Mutations in a nanobody designed against a secretion system sorting-domain protein

The target was a secretion system C-terminal sorting domain-containing protein from the Bacteroidota/Chlorobiota group, possibly a single domain of it. The site comprised several β-strands and neighboring loops, including one near the N-terminus.

Target sequence: MLTYFFAATSSVRESDGALPKEFRLEQNYPNPFNPTTTIAYTLPKRSKVSLKVFDVLGREVATLVNQVQEVGAYRAYFSAHGLTSGMYFYQLRADEFSQTRKMTLLK

Starting nanobody (VHH) sequence: QVQLVESGGGLVQAGGSLRLSCTASGRTFNIIAYAWFRQAPGKERDRVSAIDWKDGSTWYHDSVKGRFTISRDNAKNTVYLQMNSLKPEDTAVYYCAAANYVNLSGDSDYQYWGQGTQVTVSS

The predicted pose of the binder on its target:
């Protein structure tokens, strides 16, 4: 089940239409990363979505998603262009759901 | 903010070939996929081909398999569509599209679009 969202699915292949039943924010893959990683999440309903990246001081260093999105399983690509090695946080906010995870950039 | 500019369209005889180009500029480093769409008069816009920017894997609509080839040049931020064995039904405006994120459970959303380039195939 987790394999469906992380390793096996190309961003360009047609989906088989399976719809998620819950909000989820996955651990980024790869982690540690250099300099790119994929962040996966699921929406069980149409939601106002924000996916942002912060440094250890709480400064926003990137916004990956900031819009209304339909129900589905999503992948967003993050490139740490211009960032230094260290710990970063990514936060998904989707309507009432909020979750933050950490990721490690190792150049 | 990503800008996409298509080129290479034109008039060609049935059986001929064209190569479309799409050059991306702006904040392109987070793009996960590019695609070509086409829209004929009175028809809906349909995805023709797509390429995953990270691993290079491709997808083709059944109507173009074996005739069209999508490819990329990462250094130039350029995506190509080589169109061979063209038919009158390939006549359409062709659009380049790009995505920062994709929906794996439903229709693929593309967040950036070019202005389109006309391809006309005469019999």

Residues were numbered sequentially along each chain, without an antibody numbering scheme. All structures and binding outcomes were predicted by computation, and none was measured.

In the starting model, the binder's third complementarity-determining region (CDR3) ran alongside a target strand, with binder Val102 and Leu104 forming main-chain hydrogen bonds to target Arg75 and Ala73. CDR2 met the target loop at Ser10 to Val12, and CDR1 reached target Tyr77, Ser79 and His81. Each mutant was made from, and compared with, the best design so far, termed the reference.

With L104Q, the binder was predicted to engage the target far less readily. Leu104 in CDR3 had rested against target Thr9, Ser11, Ala73 and Arg75, between loop and strand, and the mutant could not be placed reliably. Glutamine can make the same main-chain bonds, so the loss of nonpolar packing was the likelier cause. The starting design remained the reference.

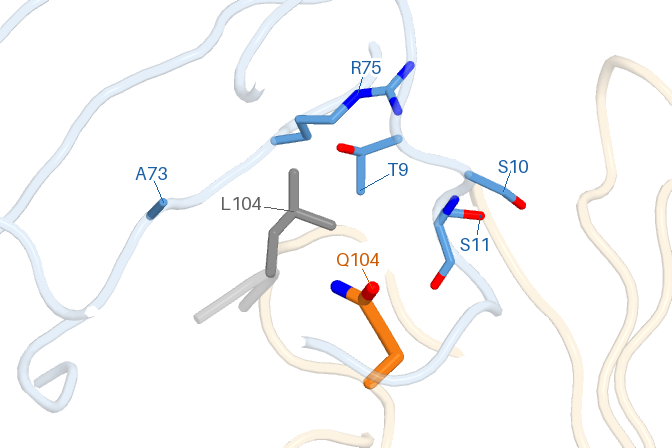
L104Q laid onto the reference pose near target Thr9, Ser11, Ala73 and Arg75, with the old side chain gray, the new one orange and target residues blue. Each close-up shows one of several predicted models, with close polar atoms joined by dashes; the discussion ignores those that don't recur across predictions.

K54I seemed to help modelled binding. This CDR2 position lay against target Tyr77 both before and after, and a compact hydrophobic side chain plausibly suited the ring better than a flexible, charged one. The pose also shifted: binder Asn30 came against target Leu64, whose backbone gained hydrogen bonds from binder Asn100 and Gln111, while some packing at target Ser11, Val12 and Ser79 was lost. K54I was carried forward.

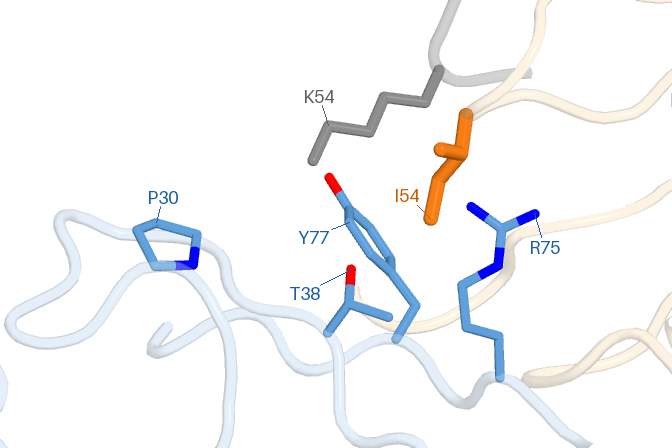
K54I with target Pro30, Thr38, Arg75 and Tyr77.

Upon S108E, the complex was predicted to form far less readily. Ser108 in CDR3 had made no consistent target contact, and the mutant gave no dependable arrangement, so the contacts did not explain the result. A longer, negatively charged side chain may have disturbed the shape of the loop.

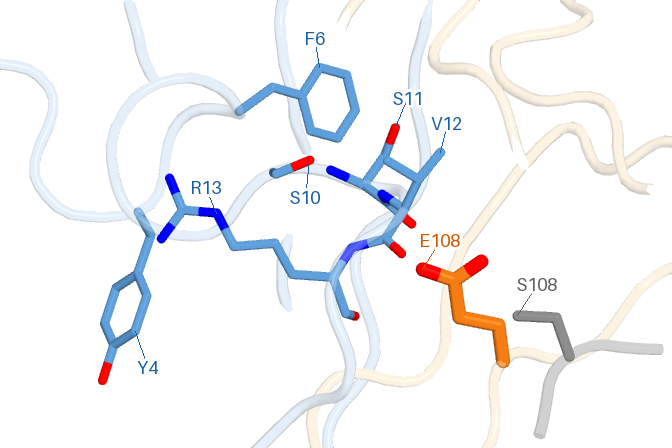
S108E with target Tyr4, Phe6 and Ser10 to Arg13.

The computed effect of N100R on binding was strongly unfavorable. Asn100 in CDR3 had linked separate target strands, bonding through its side chain to the backbone of Leu64 and through its main chain to that of Tyr77. No convincing complex emerged with arginine, which was probably too long for a position so close to the target backbone.

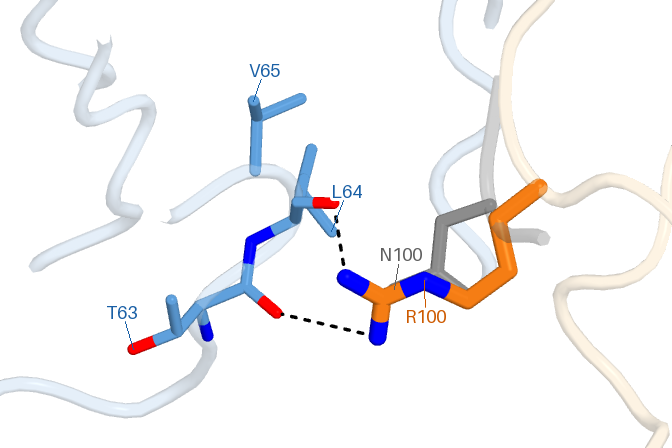
N100R beside target Thr63, Leu64 and Val65.

N103L was classified as sharply reducing predicted affinity. Asn103 in CDR3 had both leaned on target Tyr74 and hydrogen-bonded to it, whereas the mutant's placement was uncertain. Leucine is similar in size but has no polar side-chain atoms, which suggested that filling the space was insufficient without the amide.

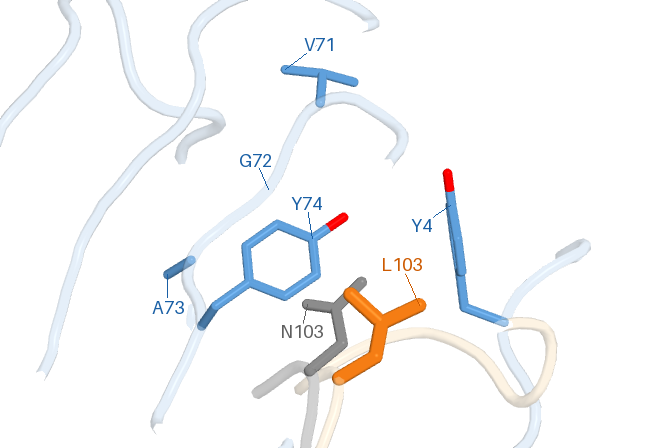
N103L with target Tyr4 and Val71 to Tyr74.

Carrying N100F+N103S, the binder was expected to bind much less readily. The mutations removed the CDR3 amides that had bonded to the target's Leu64 backbone and to Tyr74, and no reliable binding mode remained. Phenylalanine cannot replace such a bond and serine may have been too short, although their separate contributions were unresolved.

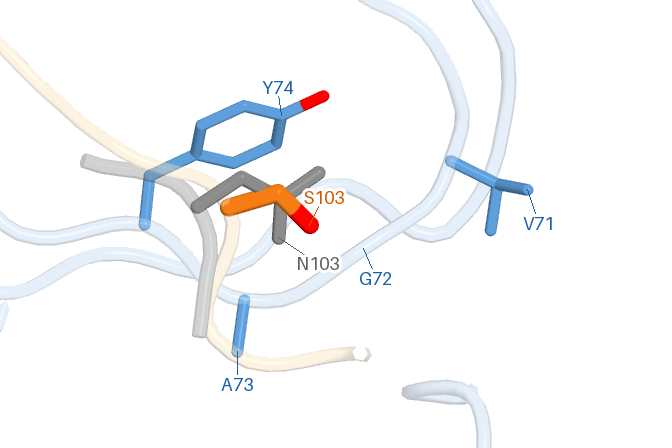
The N103S mutation of N100F+N103S, beside target Val71 to Tyr74.

D52T appeared to hurt predicted binding severely. Asp52 in CDR2 had touched target Phe6 in the reference, and had hydrogen-bonded to target Ser11 in the starting model. The mutant had no well-defined position on the target. Either loss of the carboxylate or the branching of threonine could have unsettled this part of CDR2.

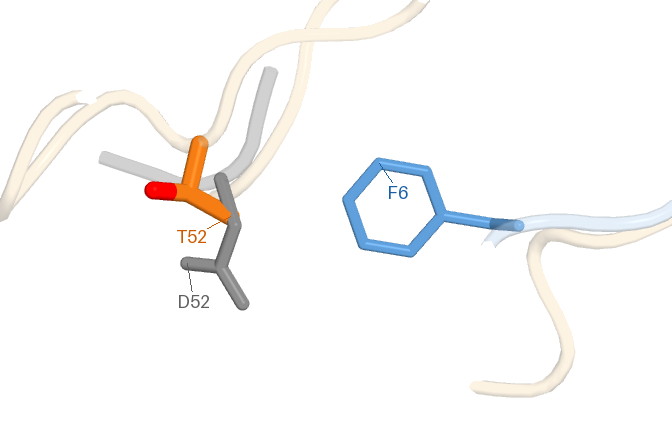
D52T laid onto the reference pose, with target Phe6.

After D55A, the modelled complex formed much less readily. Asp55 in CDR2 had lacked a steady partner on the target, and the mutant could not be positioned with confidence. The contacts offered no explanation, though aspartate often stabilizes turns in ways that alanine cannot.

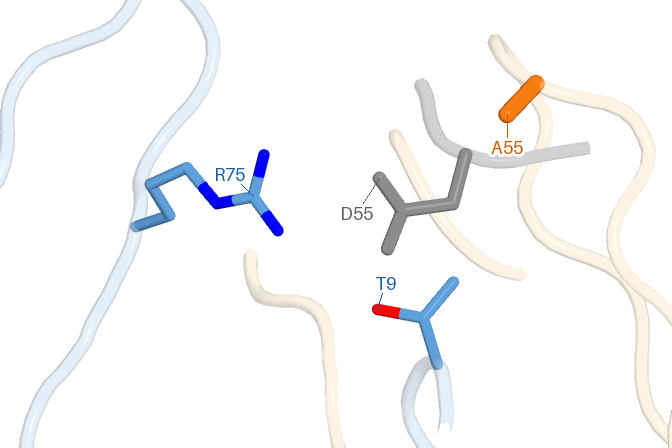
D55A laid onto the reference pose, with target Thr9 and Arg75.

The predicted effect of Y110W on binding was essentially null. Tyr110 in CDR3 had made no persistent contact, whereas the larger tryptophan reached target Phe5 and Phe6. In a shifted pose, binder Arg27, Ile32 and Ala33 met target Ala62, Met1 and Phe5, respectively, but binder Asn30 and Gln111 lost their hold on target Leu64. Gains and losses may have cancelled, and the K54I design remained the reference.

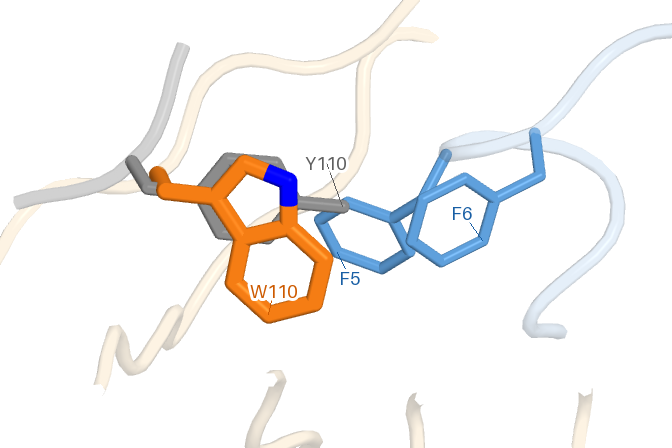
Y110W with target Phe5 and Phe6.

R27I+Y101I was classed as strongly affinity-reducing in the predictions. Arg27 in CDR1 had only grazed target Val61, while Tyr101 in CDR3 had covered target Val65, Gln67, Gln69, Tyr74 and Ala76 and hydrogen-bonded to Gln67. The mutant yielded no trustworthy complex. Loss of the broad aromatic contact was a plausible cause, but neither mutation was examined alone.

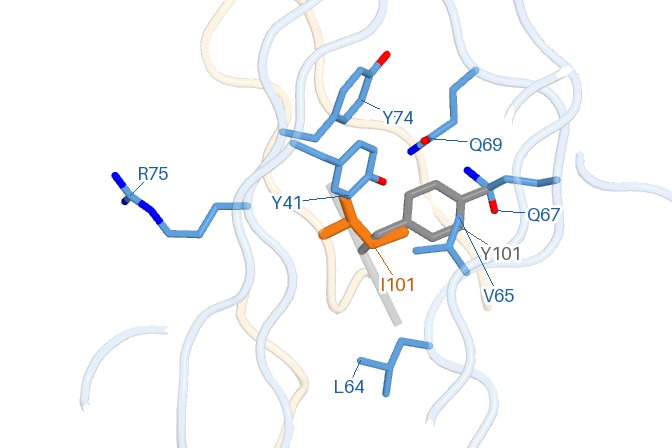
The Y101I mutation of R27I+Y101I, with target Val65, Gln67, Gln69 and Tyr74.

With V102A+L104G, the binder was computed to associate far less readily. Both CDR3 residues had paired with the target strand through their main chains, and Leu104 had also lain against target Ala73 and Arg75. No clear bound arrangement survived. Smaller side chains presumably gave up packing and made an extended strand less favorable.

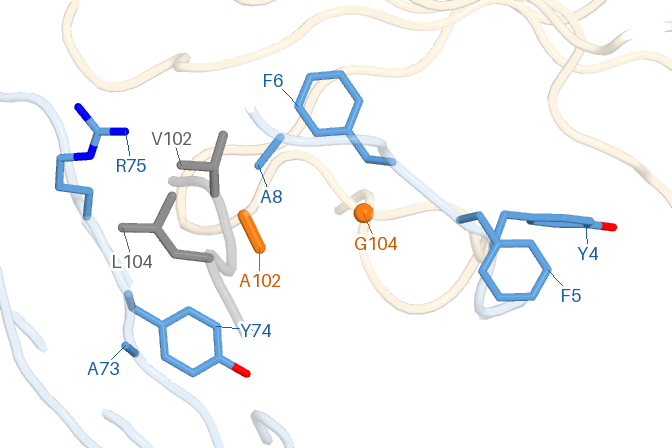
V102A+L104G laid onto the reference pose, with target Tyr4 to Phe6 and Ala73 to Arg75.

G106P+D107W seemed to harm modelled binding greatly. Neither CDR3 residue had held a steady target contact in the reference, and the mutant's orientation was unresolved. Proline might have restricted a bend permitted by glycine, or tryptophan might have crowded the loop, but the contacts could not settle this.

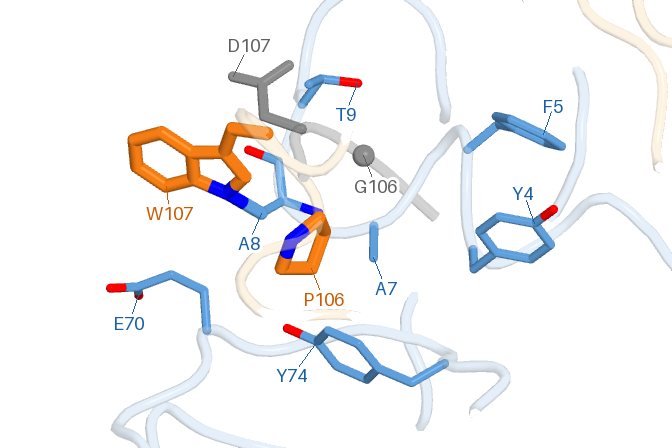
G106P+D107W with target Tyr4, Phe5, Ala7 to Thr9, Glu70 and Tyr74.

Upon Y34K+G106L, the complex was expected to assemble far less readily. Tyr34 in CDR1, like Gly106 in CDR3, had no regular target partner, and no credible pose was obtained. An indirect effect on the binder's own loop structure was possible. Both mutants that replaced Gly106 carried another mutation, so a need for glycine was not established.

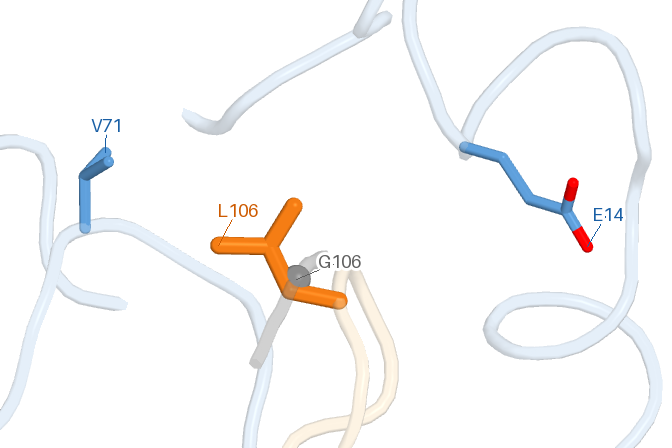
The G106L mutation of Y34K+G106L, with target Glu14 and Val71.

S105N had a favorable effect on predicted binding. Ser105 in CDR3 had sat against target Gly72 and bonded to the backbone of target Ala73. In a shifted pose, asparagine kept these interactions, bonded also to the backbone of target Gly17 and Ala18, and touched Leu19. Its longer amide side chain apparently bridged the strand and the adjacent loop. The reference became K54I+S105N.

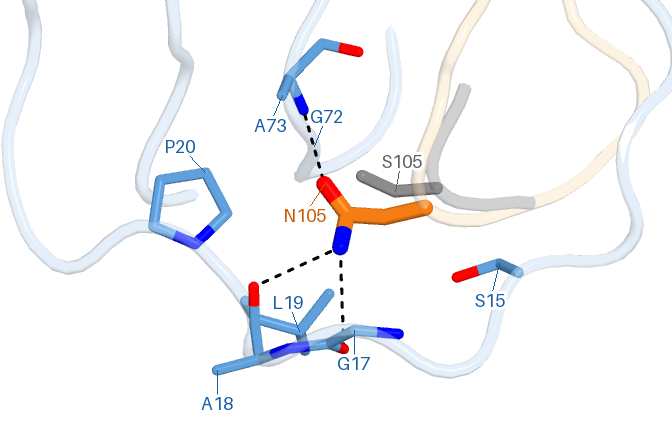
S105N with target Gly17 to Pro20, Gly72 and Ala73.

I32R was classified as greatly lowering computed affinity. Ile32 in CDR1 had rested on target Tyr77, and the mutant could not be placed with any certainty. Exchanging a compact hydrophobic group for a long cationic one appeared costly in this sequence background, although the contacts did not reveal why.

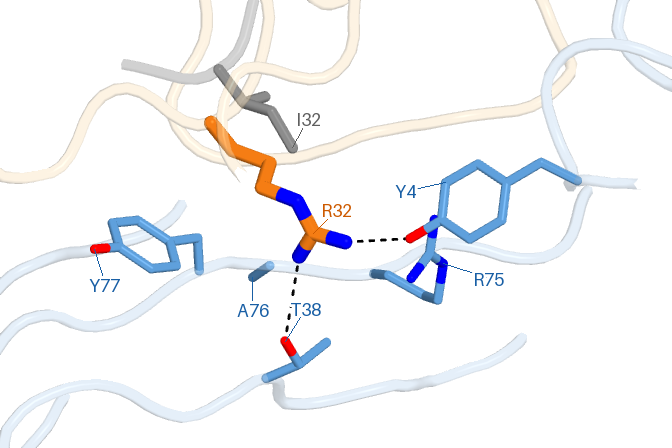
I32R with target Thr38, Arg75, Ala76 and Tyr77.

Bearing A33Y, the binder was predicted to bind much less readily. Ala33 in CDR1 had made no stable contact, and tyrosine merely brushed target Arg75 and Tyr77. Meanwhile, binder Asn30 lost its packing against target Leu64, as did binder Tyr101 against target Gln69. The ring probably displaced its neighbors while adding little itself.

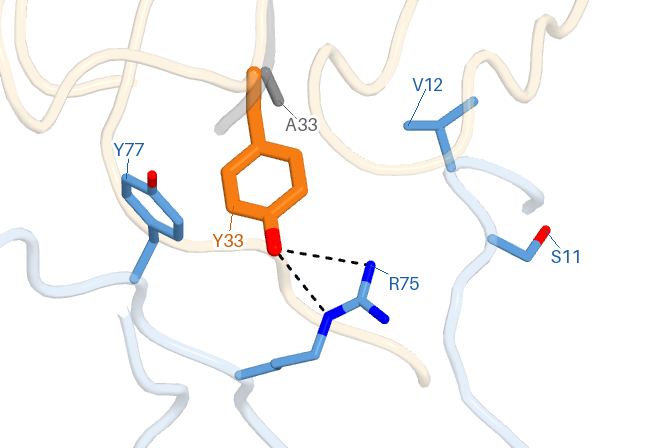
A33Y with target Ser11, Val12, Arg75 and Tyr77.

I32R+D109Q appeared to help predicted binding. Arg32 in CDR1 kept the contact with target Tyr77 and extended to Arg75, and binder Asn30 gained packing against target Phe78. In CDR3, Asp109 had been close to the likewise negative target Glu70, whereas neutral Gln109 lightly touched target Gln67 to Glu70. Because I32R alone had fared far worse against the same reference, D109Q accounted for the reversal, probably by relieving charge repulsion. D109Q was not examined alone, so any benefit from arginine remained unknown. Both mutations were carried forward.

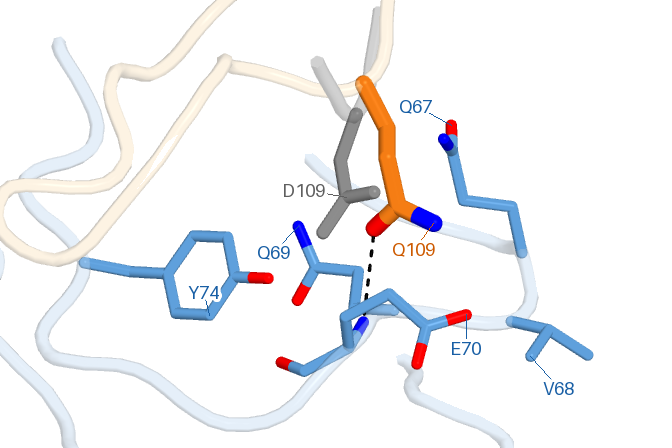
The D109Q mutation of I32R+D109Q, with target Gln67 to Glu70 and Tyr74.

Following F29Y, the modelled complex formed about as readily as before. Either aromatic ring at this CDR1 position lay against target His81, and the added hydroxyl found no evident partner. The mutation was not retained.

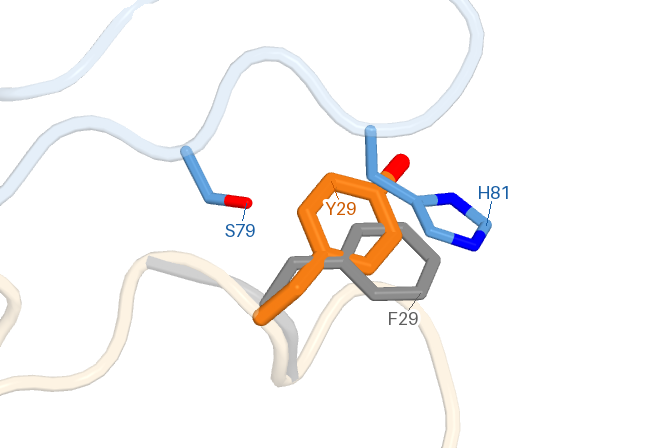
F29Y with target Ser79 and His81.

The best design overall was I32R+K54I+S105N+D109Q, which had a confidently modelled interface and far better predicted binding than the starting nanobody.

Final sequence: QVQLVESGGGLVQAGGSLRLSCTASGRTFNIRAYAWFRQAPGKERDRVSAIDWIDGSTWYHDSVKGRFTISRDNAKNTVYLQMNSLKPEDTAVYYCAAANYVNLNGDSQYQYWGQGTQVTVSS

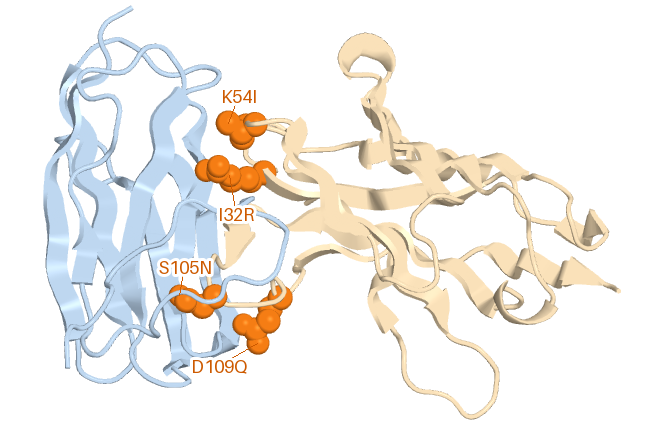
The whole final complex, with the target pale blue, the binder pale orange and the side chains changed by I32R+K54I+S105N+D109Q as orange spheres.

Taken together, the predictions favored a binder whose CDR3 paired, backbone to backbone, with the target strand from Ala73 to Tyr77. Along this stretch they favored short amides at binder positions 100, 103 and 105, bonding respectively to the target's Leu64 backbone, to Tyr74, and to the backbone of Gly17, Ala18 and Ala73. Nonpolar leucine was preferred at position 104. Aromatic Tyr101 and branched Val102 completed the binder's segment, although each was changed only alongside another residue.

Around this core, the predictions favored a hydrophobic side chain at binder position 54 against target Tyr77, aspartate at positions 52 and 55, and a neutral residue at 109 near target Glu70. Arginine at binder position 32 was accepted only together with Gln109, while positions 29 and 110 tolerated the aromatic exchanges tried. The changes to avoid were added bulk at positions 33 and 100, loss of the amide at 103, a polar replacement at 104, and negative charge at 108 or 109. Loop residues without target contacts were often costly to replace in the models, so they could not be assumed free to vary.